The target is a transcriptional regulator from Natronococcus, a salt-loving archaeon; the sequence shown may be just one domain of it. The binder is a 69-residue minibinder. Every structure and every verdict below comes from a model's scoring of a predicted interface; nothing has been measured.

Target sequence: MIDNRTDLSGSLSADEAFELLSDGNRRELLLALLDRDLRVGTDPQLSVDTIVESGNRESELCLYHAHLPKLESVAVIDWQRERDEIRTGRRFDELRPLLELLRDHPDAVPGEFS

Starting binder, the first parent sequence: MSAEELKELAKEAKEELGNDFLSRILKRVYKYFKKGKMSPDERRFKDILINAIKKEIEKKKKKKKKKKK

The two are predicted to dock like this:
Amino acid sequence: MIDNRTDLSGSLSADEAFELLSDGNRRELLLALLDRDLRVGTDPQLSVDTIVESGNRESELCLYHAHLPKLESVAVIDWQRERDEIRTGRRFDELRPLLELLRDHPDAVPGEFS
Amino acid sequence: MSAEELKELAKEAKEELGNDFLSRILKRVYKYFKKGKMSPDERRFKDILINAIKKEIEKKKKKKKKKKK
């Protein structure tokens, strides 16, 4: 019999959005992708190596082994592994208002910047 | 920040910014805050989010005040 699971492309929940953005590295990745999207408009692509700062091996490993797979699994990004690039996924726009808020208020981040 | 202040902020975000999504996120943050189950990363993001929303509300209120006669 026909399974009614064909309509599984529902919106991100508030729980999912909060969890996705709770990690600082995921926030920075998504903000970088947002900035690319605003500048390019139609085909934003971001090379992962521009996100990864050399000299931070643990952060790089977490990005490749945890963060990119997590963001891809909920369709917020499209990860093109052969080119090591990311693009906005079909659900990226659901996070966009939150990402724009964070971009507009970078001083809201408690910082060590002195 | 108290749980009561979070509830009021969620109400303000809806009323002042007209943004149901931010209000829903703050209500979920309130729920986690009440349960005491936030990870350190979640607490840090909560503080960032609260600060950003407060700044946006204050910015909006300043624009309203400038438009009064």

The site on the target has two parts. One is a helical stretch from Ala14 to Ser22, with Asp23 and Arg27 close by. The other is a helix running from Glu94 to Asp104, followed by a loop from His105 to Pro110. Greasy residues (Ala14, Ala17, Phe18, Leu21, Leu98, Leu101, Leu102) form much of the surface, with acidic Asp15, Asp23, Asp104 and Asp107 among them. The binder meets this site mainly with its helices 2 and 3. Every edit below is to the binder, and each candidate is compared with the parent sequence current at that point.

## Candidate 1: p.Arg28Asn + p.Tyr32Trp + p.Lys55Arg

On helix 2, Arg28 forms a salt bridge with target Asp15 and rests on Ala14, while Tyr32 hydrogen-bonds to Asp15 and lies against Phe18. On helix 3, Lys55 pairs with Asp107 and touches His105. Effect of the combined change on the binder's hold on the target: predicted to be neither tighter nor looser, so the parent sequence stays. Asn28 and Trp32 both hydrogen-bond to Asp15, and Arg55 keeps the salt bridge to Asp107. The likely reason for the tie is that polar contact with both acids survives.

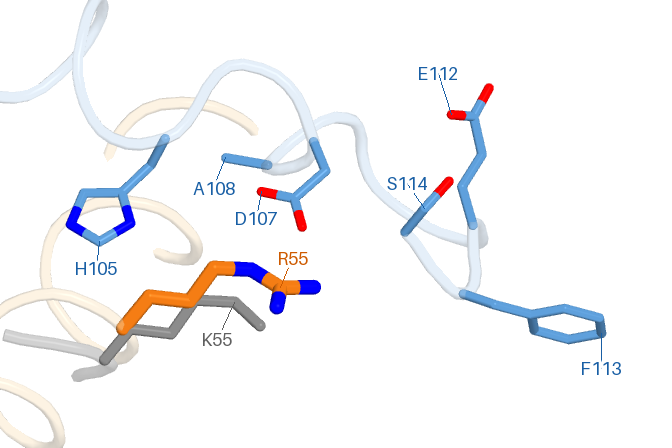
Close-up of p.Lys55Arg, with the old side chain in gray, the new one in orange and target residues including His105, Asp107 and Ala108 in blue. Throughout, dashed lines are the polar contacts of just the one model drawn; the text counts only contacts that most of the models share.

## Candidate 2: p.Phe21Asn + p.Asp41Glu + p.Leu49Phe

Phe21, on helix 2, covers target Ala17. Asp41, on helix 3, sits near Asp23, a like charge, and Leu49 only grazes Leu98 and Leu101. The takeaway for this trio: binding is predicted to deteriorate, and the parent sequence is kept. Asn21 leaves Ala17 and makes only slight contact with Glu94, Glu41 is still near Asp23, and Phe49 now rests on Leu98 and Leu101. Losing a greasy side chain at position 21 may outweigh the gain at 49, though the edits were not separated.

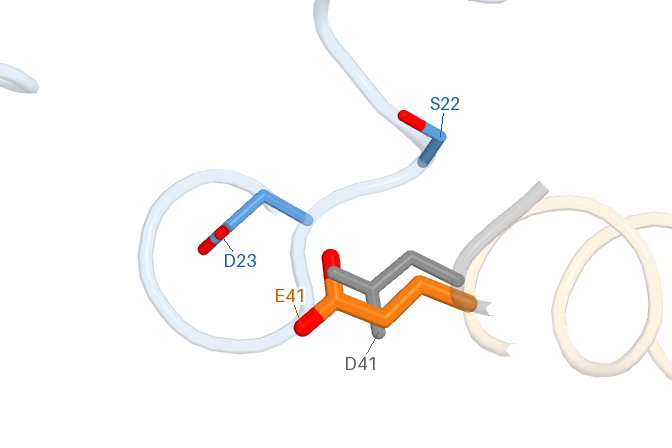
Close-up of p.Asp41Glu beside target residues Ser22 and Asp23.

## Candidate 3: p.Arg24Glu + p.Lys31Asp

Both edits reverse a charge on helix 2. Arg24 makes only slight contact with target Ala14, and Lys31 has no lasting contact. In our computational screen, the pair is predicted to leave binding unchanged, and the parent sequence carries on. Glu24 still only brushes Ala14, and Asp31 touches nothing steadily. Side chains this marginal probably have little to lose.

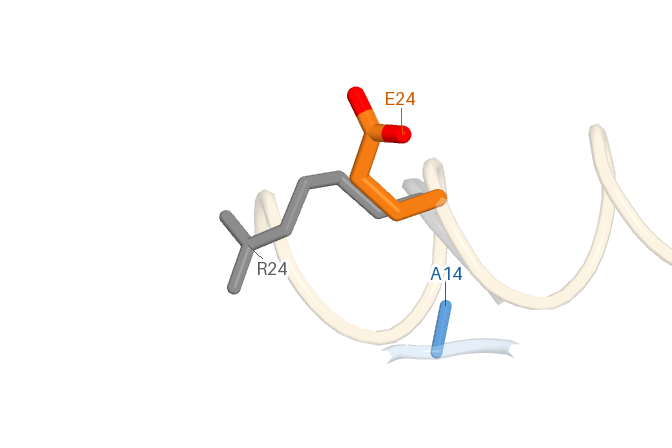
Close-up of p.Arg24Glu near target residue Ala14.

## Candidate 4: p.Glu42Trp + p.Glu56Ser

Glu42, on helix 3, lies against target Phe18. Further along, Glu56 touches Leu101 and hydrogen-bonds to His105. Grafting both edits onto the parent sequence is predicted to loosen its grip on the target, so neither is kept. Trp42 actually gains contacts, reaching Phe18, Glu19 and Ser22 with a hydrogen bond to Ser22. Ser56 keeps the hydrogen bond to His105 but loses Leu101, and binder Met38 comes away from Phe18. Those losses may matter more than the bulk added at 42; which edit is responsible remains open.

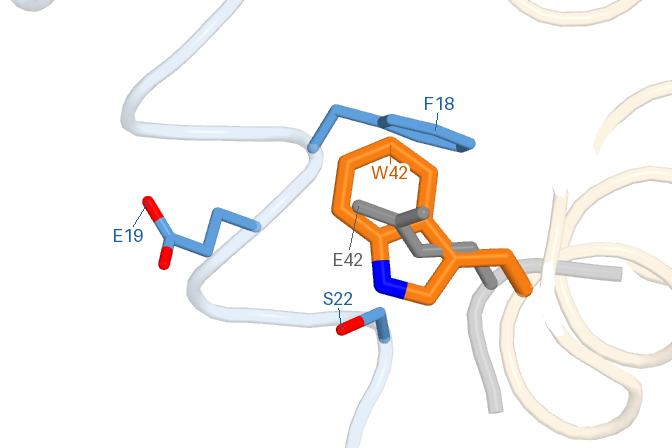
Close-up of p.Glu42Trp with target residues Phe18, Glu19 and Ser22.

## Candidate 5: p.Phe45Leu + p.Leu49Phe + p.Lys55Ile

Phe45, on helix 3, has the widest reach in the binder, touching target Phe18, Leu21, Ser22, Arg27 and Leu102. Leu49 grazes Leu98 and Leu101, and Lys55 holds its salt bridge to Asp107. For this variant, predicted affinity falls a long way relative to the parent sequence, which is retained. The model finds no dependable placement for the complex, so new contacts can't be read. The edits remove an aromatic ring and a positive charge that faced an acid, a plausible but unproven cause.

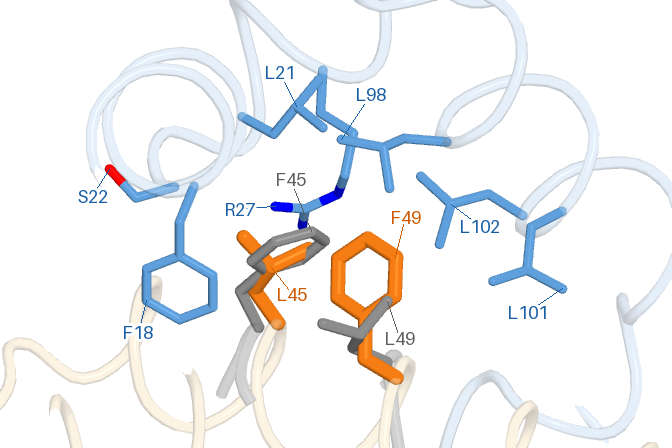
Close-up of p.Phe45Leu and p.Leu49Phe, with target residues including Phe18, Leu21, Leu98 and Leu102.

## Candidate 6: p.Arg44Trp + p.Phe45Val

Arg44 makes only slight contact with target Pro110. Its neighbor Phe45 still spans Phe18, Leu21, Ser22, Arg27 and Leu102. The predicted grip of this variant on the target loosens severely, and the parent sequence remains. Again the modelled complex is too uncertain to yield contacts. Val is much smaller than Phe, so a gap over Phe18 and its neighbors is a reasonable suspicion, but the new Trp44 could also contribute.

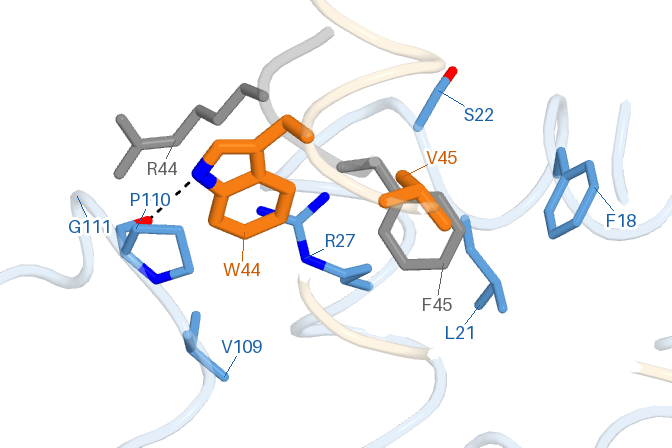
Close-up of p.Phe45Val and p.Arg44Trp, with target residues including Phe18, Leu21, Arg27 and Pro110.

## Candidate 7: p.Ile48Leu + p.Leu49His + p.Ala52Thr

These three helix 3 residues sit close together. Ile48 rests on target Val109 and Pro110, Leu49 grazes Leu98 and Leu101, and Ala52 fits against Leu101 and His105. Effect on the binder's hold on the target: much looser, by prediction, so the parent sequence is unchanged. No trustworthy pose emerges here either. Two of the edits add polarity beside a greasy surface, which may be the trouble, but the trio can't be untangled.

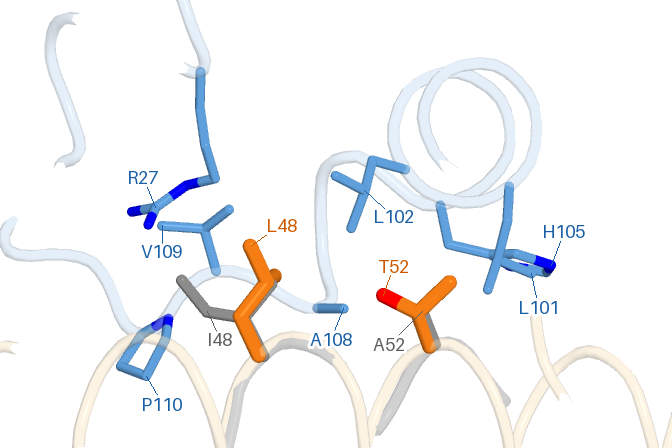
Close-up of p.Ile48Leu and p.Ala52Thr, the variant laid onto the earlier design's pose, with target residues including Leu101, His105 and Pro110.

## Candidate 8: p.Ile25Thr + p.Arg28Val + p.Arg43Lys

Ile25, on helix 2, nestles against target Ala14 and Leu98. Arg28 pairs with Asp15, and Arg43 has no lasting contact. The takeaway here: binding is predicted to hold steady, and the parent sequence stays. Thr25 keeps Leu98 but loses Ala14. Val28 gives up the salt bridge yet covers Ala14, Asp15 and Phe18, while binder Lys31 forms a new salt bridge with Asp15. Greasy contact gained at 28 may offset what is lost at 25.

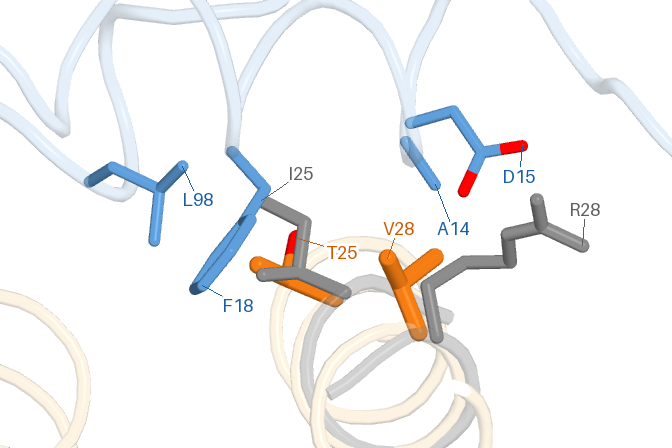
Close-up of p.Arg28Val and p.Ile25Thr, the old binder laid onto the new pose, with target residues Ala14, Asp15, Phe18 and Leu98.

## Candidate 9: p.Phe45Leu + p.Ile48Met + p.Ala52Asn

Phe45 covers Phe18 and its neighbors, Ile48 touches target Val109 and Pro110, and Ala52 sits on Leu101 and His105. In our computational screen, the trio is predicted to weaken binding, and the parent sequence is kept. Leu45 retains most contacts but not Arg27. Met48 swaps Val109 and Pro110 for Leu102, and Asn52 adds a hydrogen bond to the backbone of Leu101. Elsewhere, Lys55 loses its salt bridge to Asp107. The smaller, non-aromatic side chain at 45 is one likely factor among several.

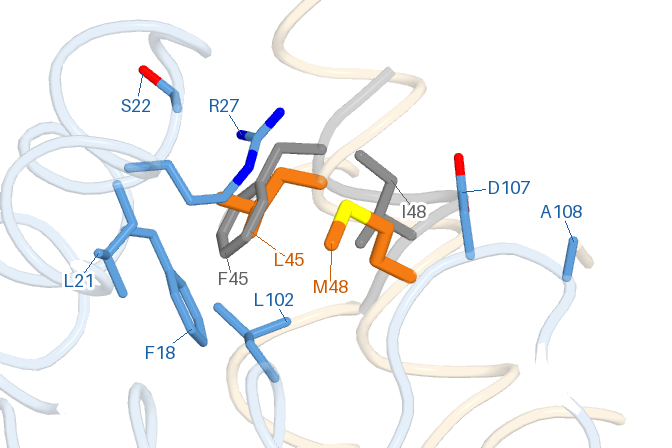
Close-up of p.Phe45Leu and p.Ile48Met, with target residues including Phe18, Leu21, Arg27 and Leu102.

## Candidate 10: p.Leu17Ile + p.Tyr32Lys

Leu17, on helix 1, has no lasting contact with the target. Tyr32 hydrogen-bonds to target Asp15 and lies against Phe18. Grafting the pair onto the parent sequence is predicted to improve its grip on the target, so both edits are carried forward. Lys32 keeps Phe18 but drops the hydrogen bond, and binder Leu22 gains Leu98. A positive charge may suit the acidic neighborhood of Asp15, although no salt bridge appears and the contacts do not fully explain the gain.

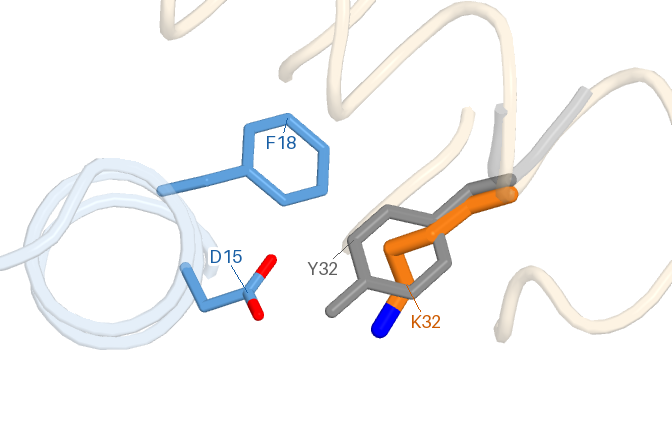
Close-up of p.Tyr32Lys with target residues Asp15 and Phe18.

## Candidate 11: p.Leu22Ile + p.Asp47Gly + p.Ile53Val

In the new parent sequence, Leu22 rests on target Leu98 and Leu101, and Ile53 on Leu101. Asp47, on helix 3, has no lasting contact. For this variant, predicted affinity rises relative to the parent sequence, and all three edits are carried forward. Yet Ile22 keeps only Leu101, Val53 merely grazes it, and Gly47 still touches nothing steadily. The contacts do not explain the improvement, nor which edit brings it.

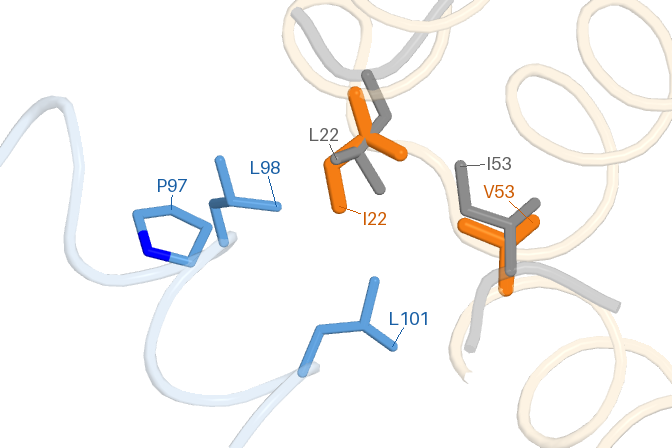
Close-up of p.Leu22Ile and p.Ile53Val with target residues Pro97, Leu98 and Leu101.

## Candidate 12: p.Phe21Asn + p.Asp41Tyr + p.Arg44Glu

Phe21 now covers target Leu12 and Ala17. Asp41 remains near Asp23, and Arg44 makes slight contact with Arg27. The predicted grip of this variant on the target loosens, and the parent sequence stays. Asn21 only skims Glu94 and Pro97, Tyr41 rests on Ser22, and Glu44 has no steady contact. As in candidate 2, a polar residue at 21 gives up greasy contact, the likeliest cost here.

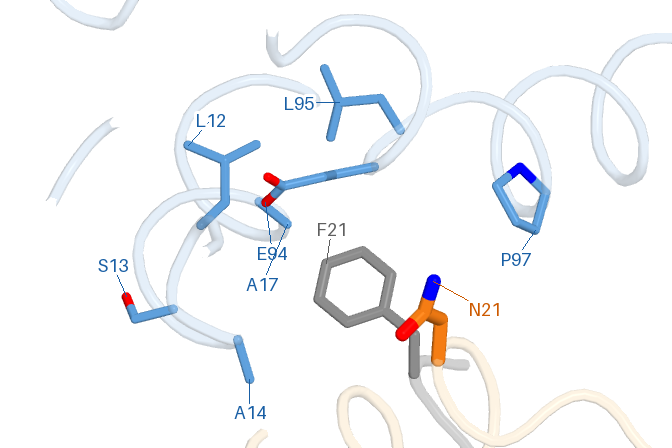
Close-up of p.Phe21Asn with target residues including Leu12, Ala17, Glu94 and Pro97.

## Candidate 13: p.Phe45Leu + p.Asn51Ser + p.Ala52Thr

Phe45 keeps its broad contact from Phe18 to Leu102. Asn51 has no steady contact in this parent sequence, and Ala52 touches target Leu101 and His105. Effect on the binder's hold on the target: looser, by prediction, so the parent sequence remains. Leu45 loses Arg27 and Leu102, whereas Ser51 gains Ala108 and Thr52 adds Leu102. The reduced reach at 45 is the clearest loss, though not an isolated one.

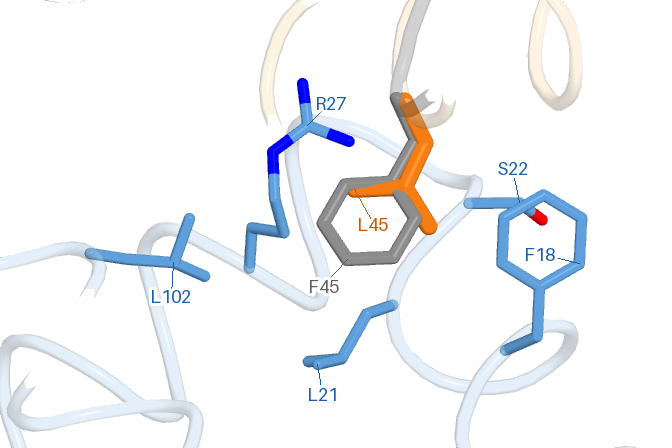
Close-up of p.Phe45Leu with target residues Phe18, Leu21, Ser22, Arg27 and Leu102.

## Candidate 14: p.Lys11Arg + p.Arg28Val + p.Asn51Ser

Lys11, on helix 1, and Asn51 have no lasting contact, while Arg28 holds its salt bridge to target Asp15. The takeaway for this trio: binding is predicted to improve, and all three edits are carried forward. Val28 exchanges the salt bridge for contact with Ala14, Asp15 and Phe18. Ser51 settles on Ala108, Phe21 gains Ala14, and Met38 loses Phe18. Added greasy contact at 28 is a plausible contributor, but the credit is shared.

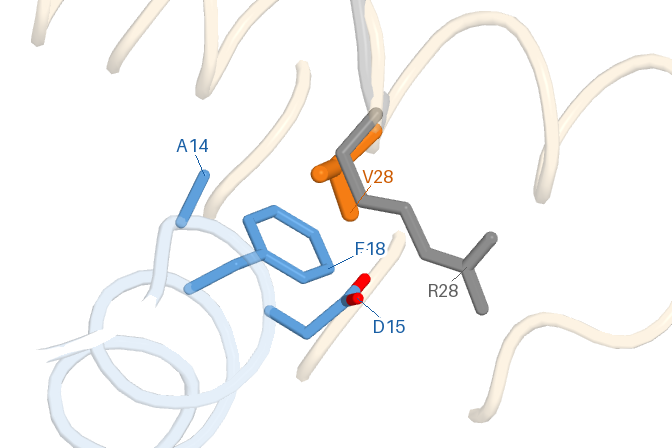
Close-up of p.Arg28Val with target residues Ala14, Asp15 and Phe18.

## Candidate 15: p.Asn19Ala + p.Phe45Tyr

Asn19, in a loop, only grazes target Pro97. Phe45 spans Phe18, Leu21, Ser22, Arg27 and Leu102. In our computational screen, the pair is predicted to weaken binding, and the parent sequence is retained. Ala19 loses its slight contact. Tyr45 stays aromatic but no longer touches Leu102, and Phe21 leaves Ala14. The added hydroxyl may sit poorly in greasy surroundings.

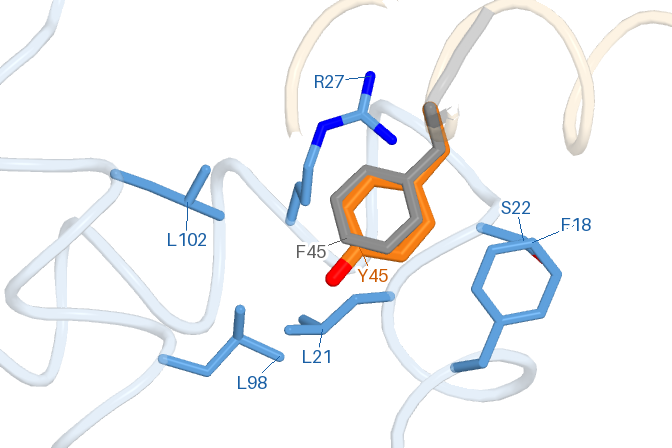
Close-up of p.Phe45Tyr with target residues including Phe18, Leu21, Arg27 and Leu102.

## Candidate 16: p.Ser51Tyr + p.Lys54Asp + p.Lys55Tyr

Ser51 rests on target Ala108, and Lys54 has no steady contact. Lys55 pairs with Asp107 and touches His105 and Ala108. Grafting these edits onto the parent sequence is predicted to loosen its grip on the target, so none is kept. Tyr51 still meets Ala108 and Asp54 still has no steady contact, but Tyr55 keeps only His105. Losing the positive charge opposite Asp107 is a likely cost.

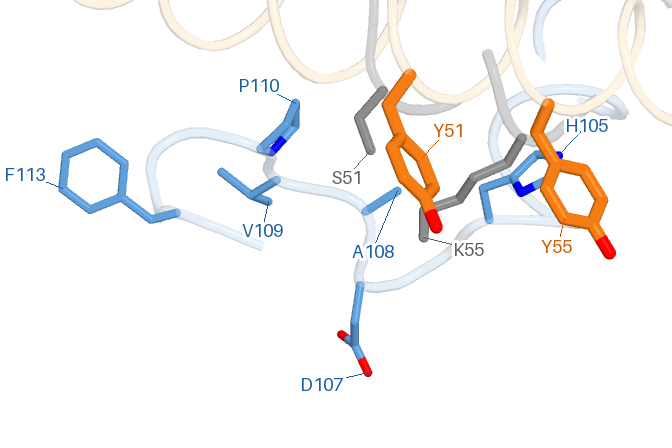
Close-up of p.Lys55Tyr and p.Ser51Tyr with target residues including His105, Asp107 and Ala108.

## Candidate 17: p.Arg44Glu + p.Lys55Arg

Arg44 makes slight contact with target Arg27 and Pro110, and Lys55 again holds Asp107. For this variant, predicted affinity stays level with the parent sequence, which is kept. Glu44 forms a salt bridge with Arg27, and Arg55 preserves the one to Asp107 while losing Ala108. Like candidate 1, this fits the idea that either positive residue serves at 55.

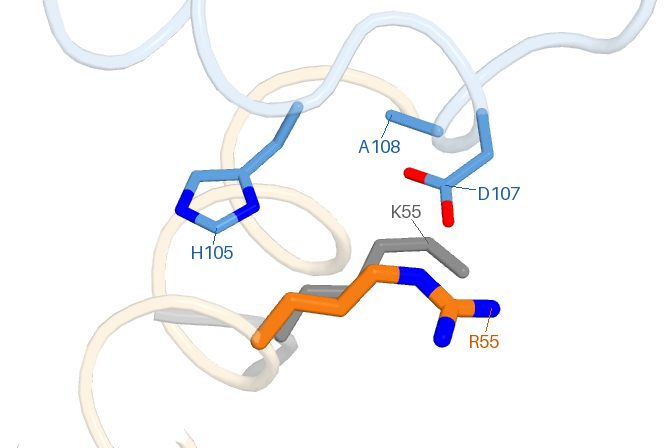
Close-up of p.Lys55Arg with target residues His105, Asp107 and Ala108.

## The best design

The overall best is the parent sequence left by candidate 14, which combines the edits of candidates 10, 11 and 14. It is predicted to bind far better than the starting binder, with a confidently modelled interface.

Final binder: MSAEELKELAREAKEEIGNDFISRILKVVYKKFKKGKMSPDERRFKGILISAVKKEIEKKKKKKKKKKK

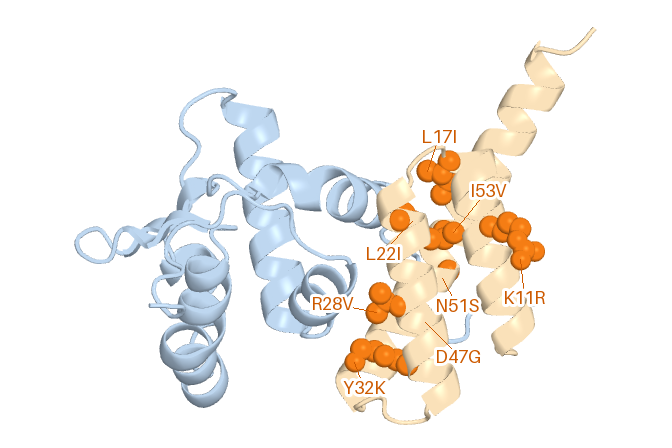
The whole final complex, with the target in pale blue, the binder in pale orange and the side chains that differ from the start as orange spheres.

## What this target wants from a binder

The predictions favor a large, greasy aromatic at position 45, over target Phe18, Leu21 and Leu102. Leu, Val and Tyr there all came with weaker predicted binding, though always alongside other edits. Position 21 also favors Phe: Asn accompanied a loss both times.

At 55, the predictions favor a positive charge facing Asp107. Lys and Arg look interchangeable, while Ile and Tyr appeared only in weaker combinations. At 28, a salt bridge to Asp15 is not essential: Val was level in one combination and part of a gain in another. At 32, Lys belongs to an improved pair, and Trp to a level trio.

Small Ala at 52 and Ile at 48 are the safer choices, since every tested replacement sat in a weaker combination. Ser at 51 appeared in both a weaker and a stronger one, so its own effect is unclear. Keeping Glu at 56, against Leu101 and His105, is also favored, with the doubt that its only replacement came with another edit.

What to avoid, on these predictions, is shrinking or adding polarity to the greasy core, or removing the charge that faces Asp107. New contacts alone are no guarantee: Trp42 gained several in a weaker candidate, while candidate 11 improved with fewer.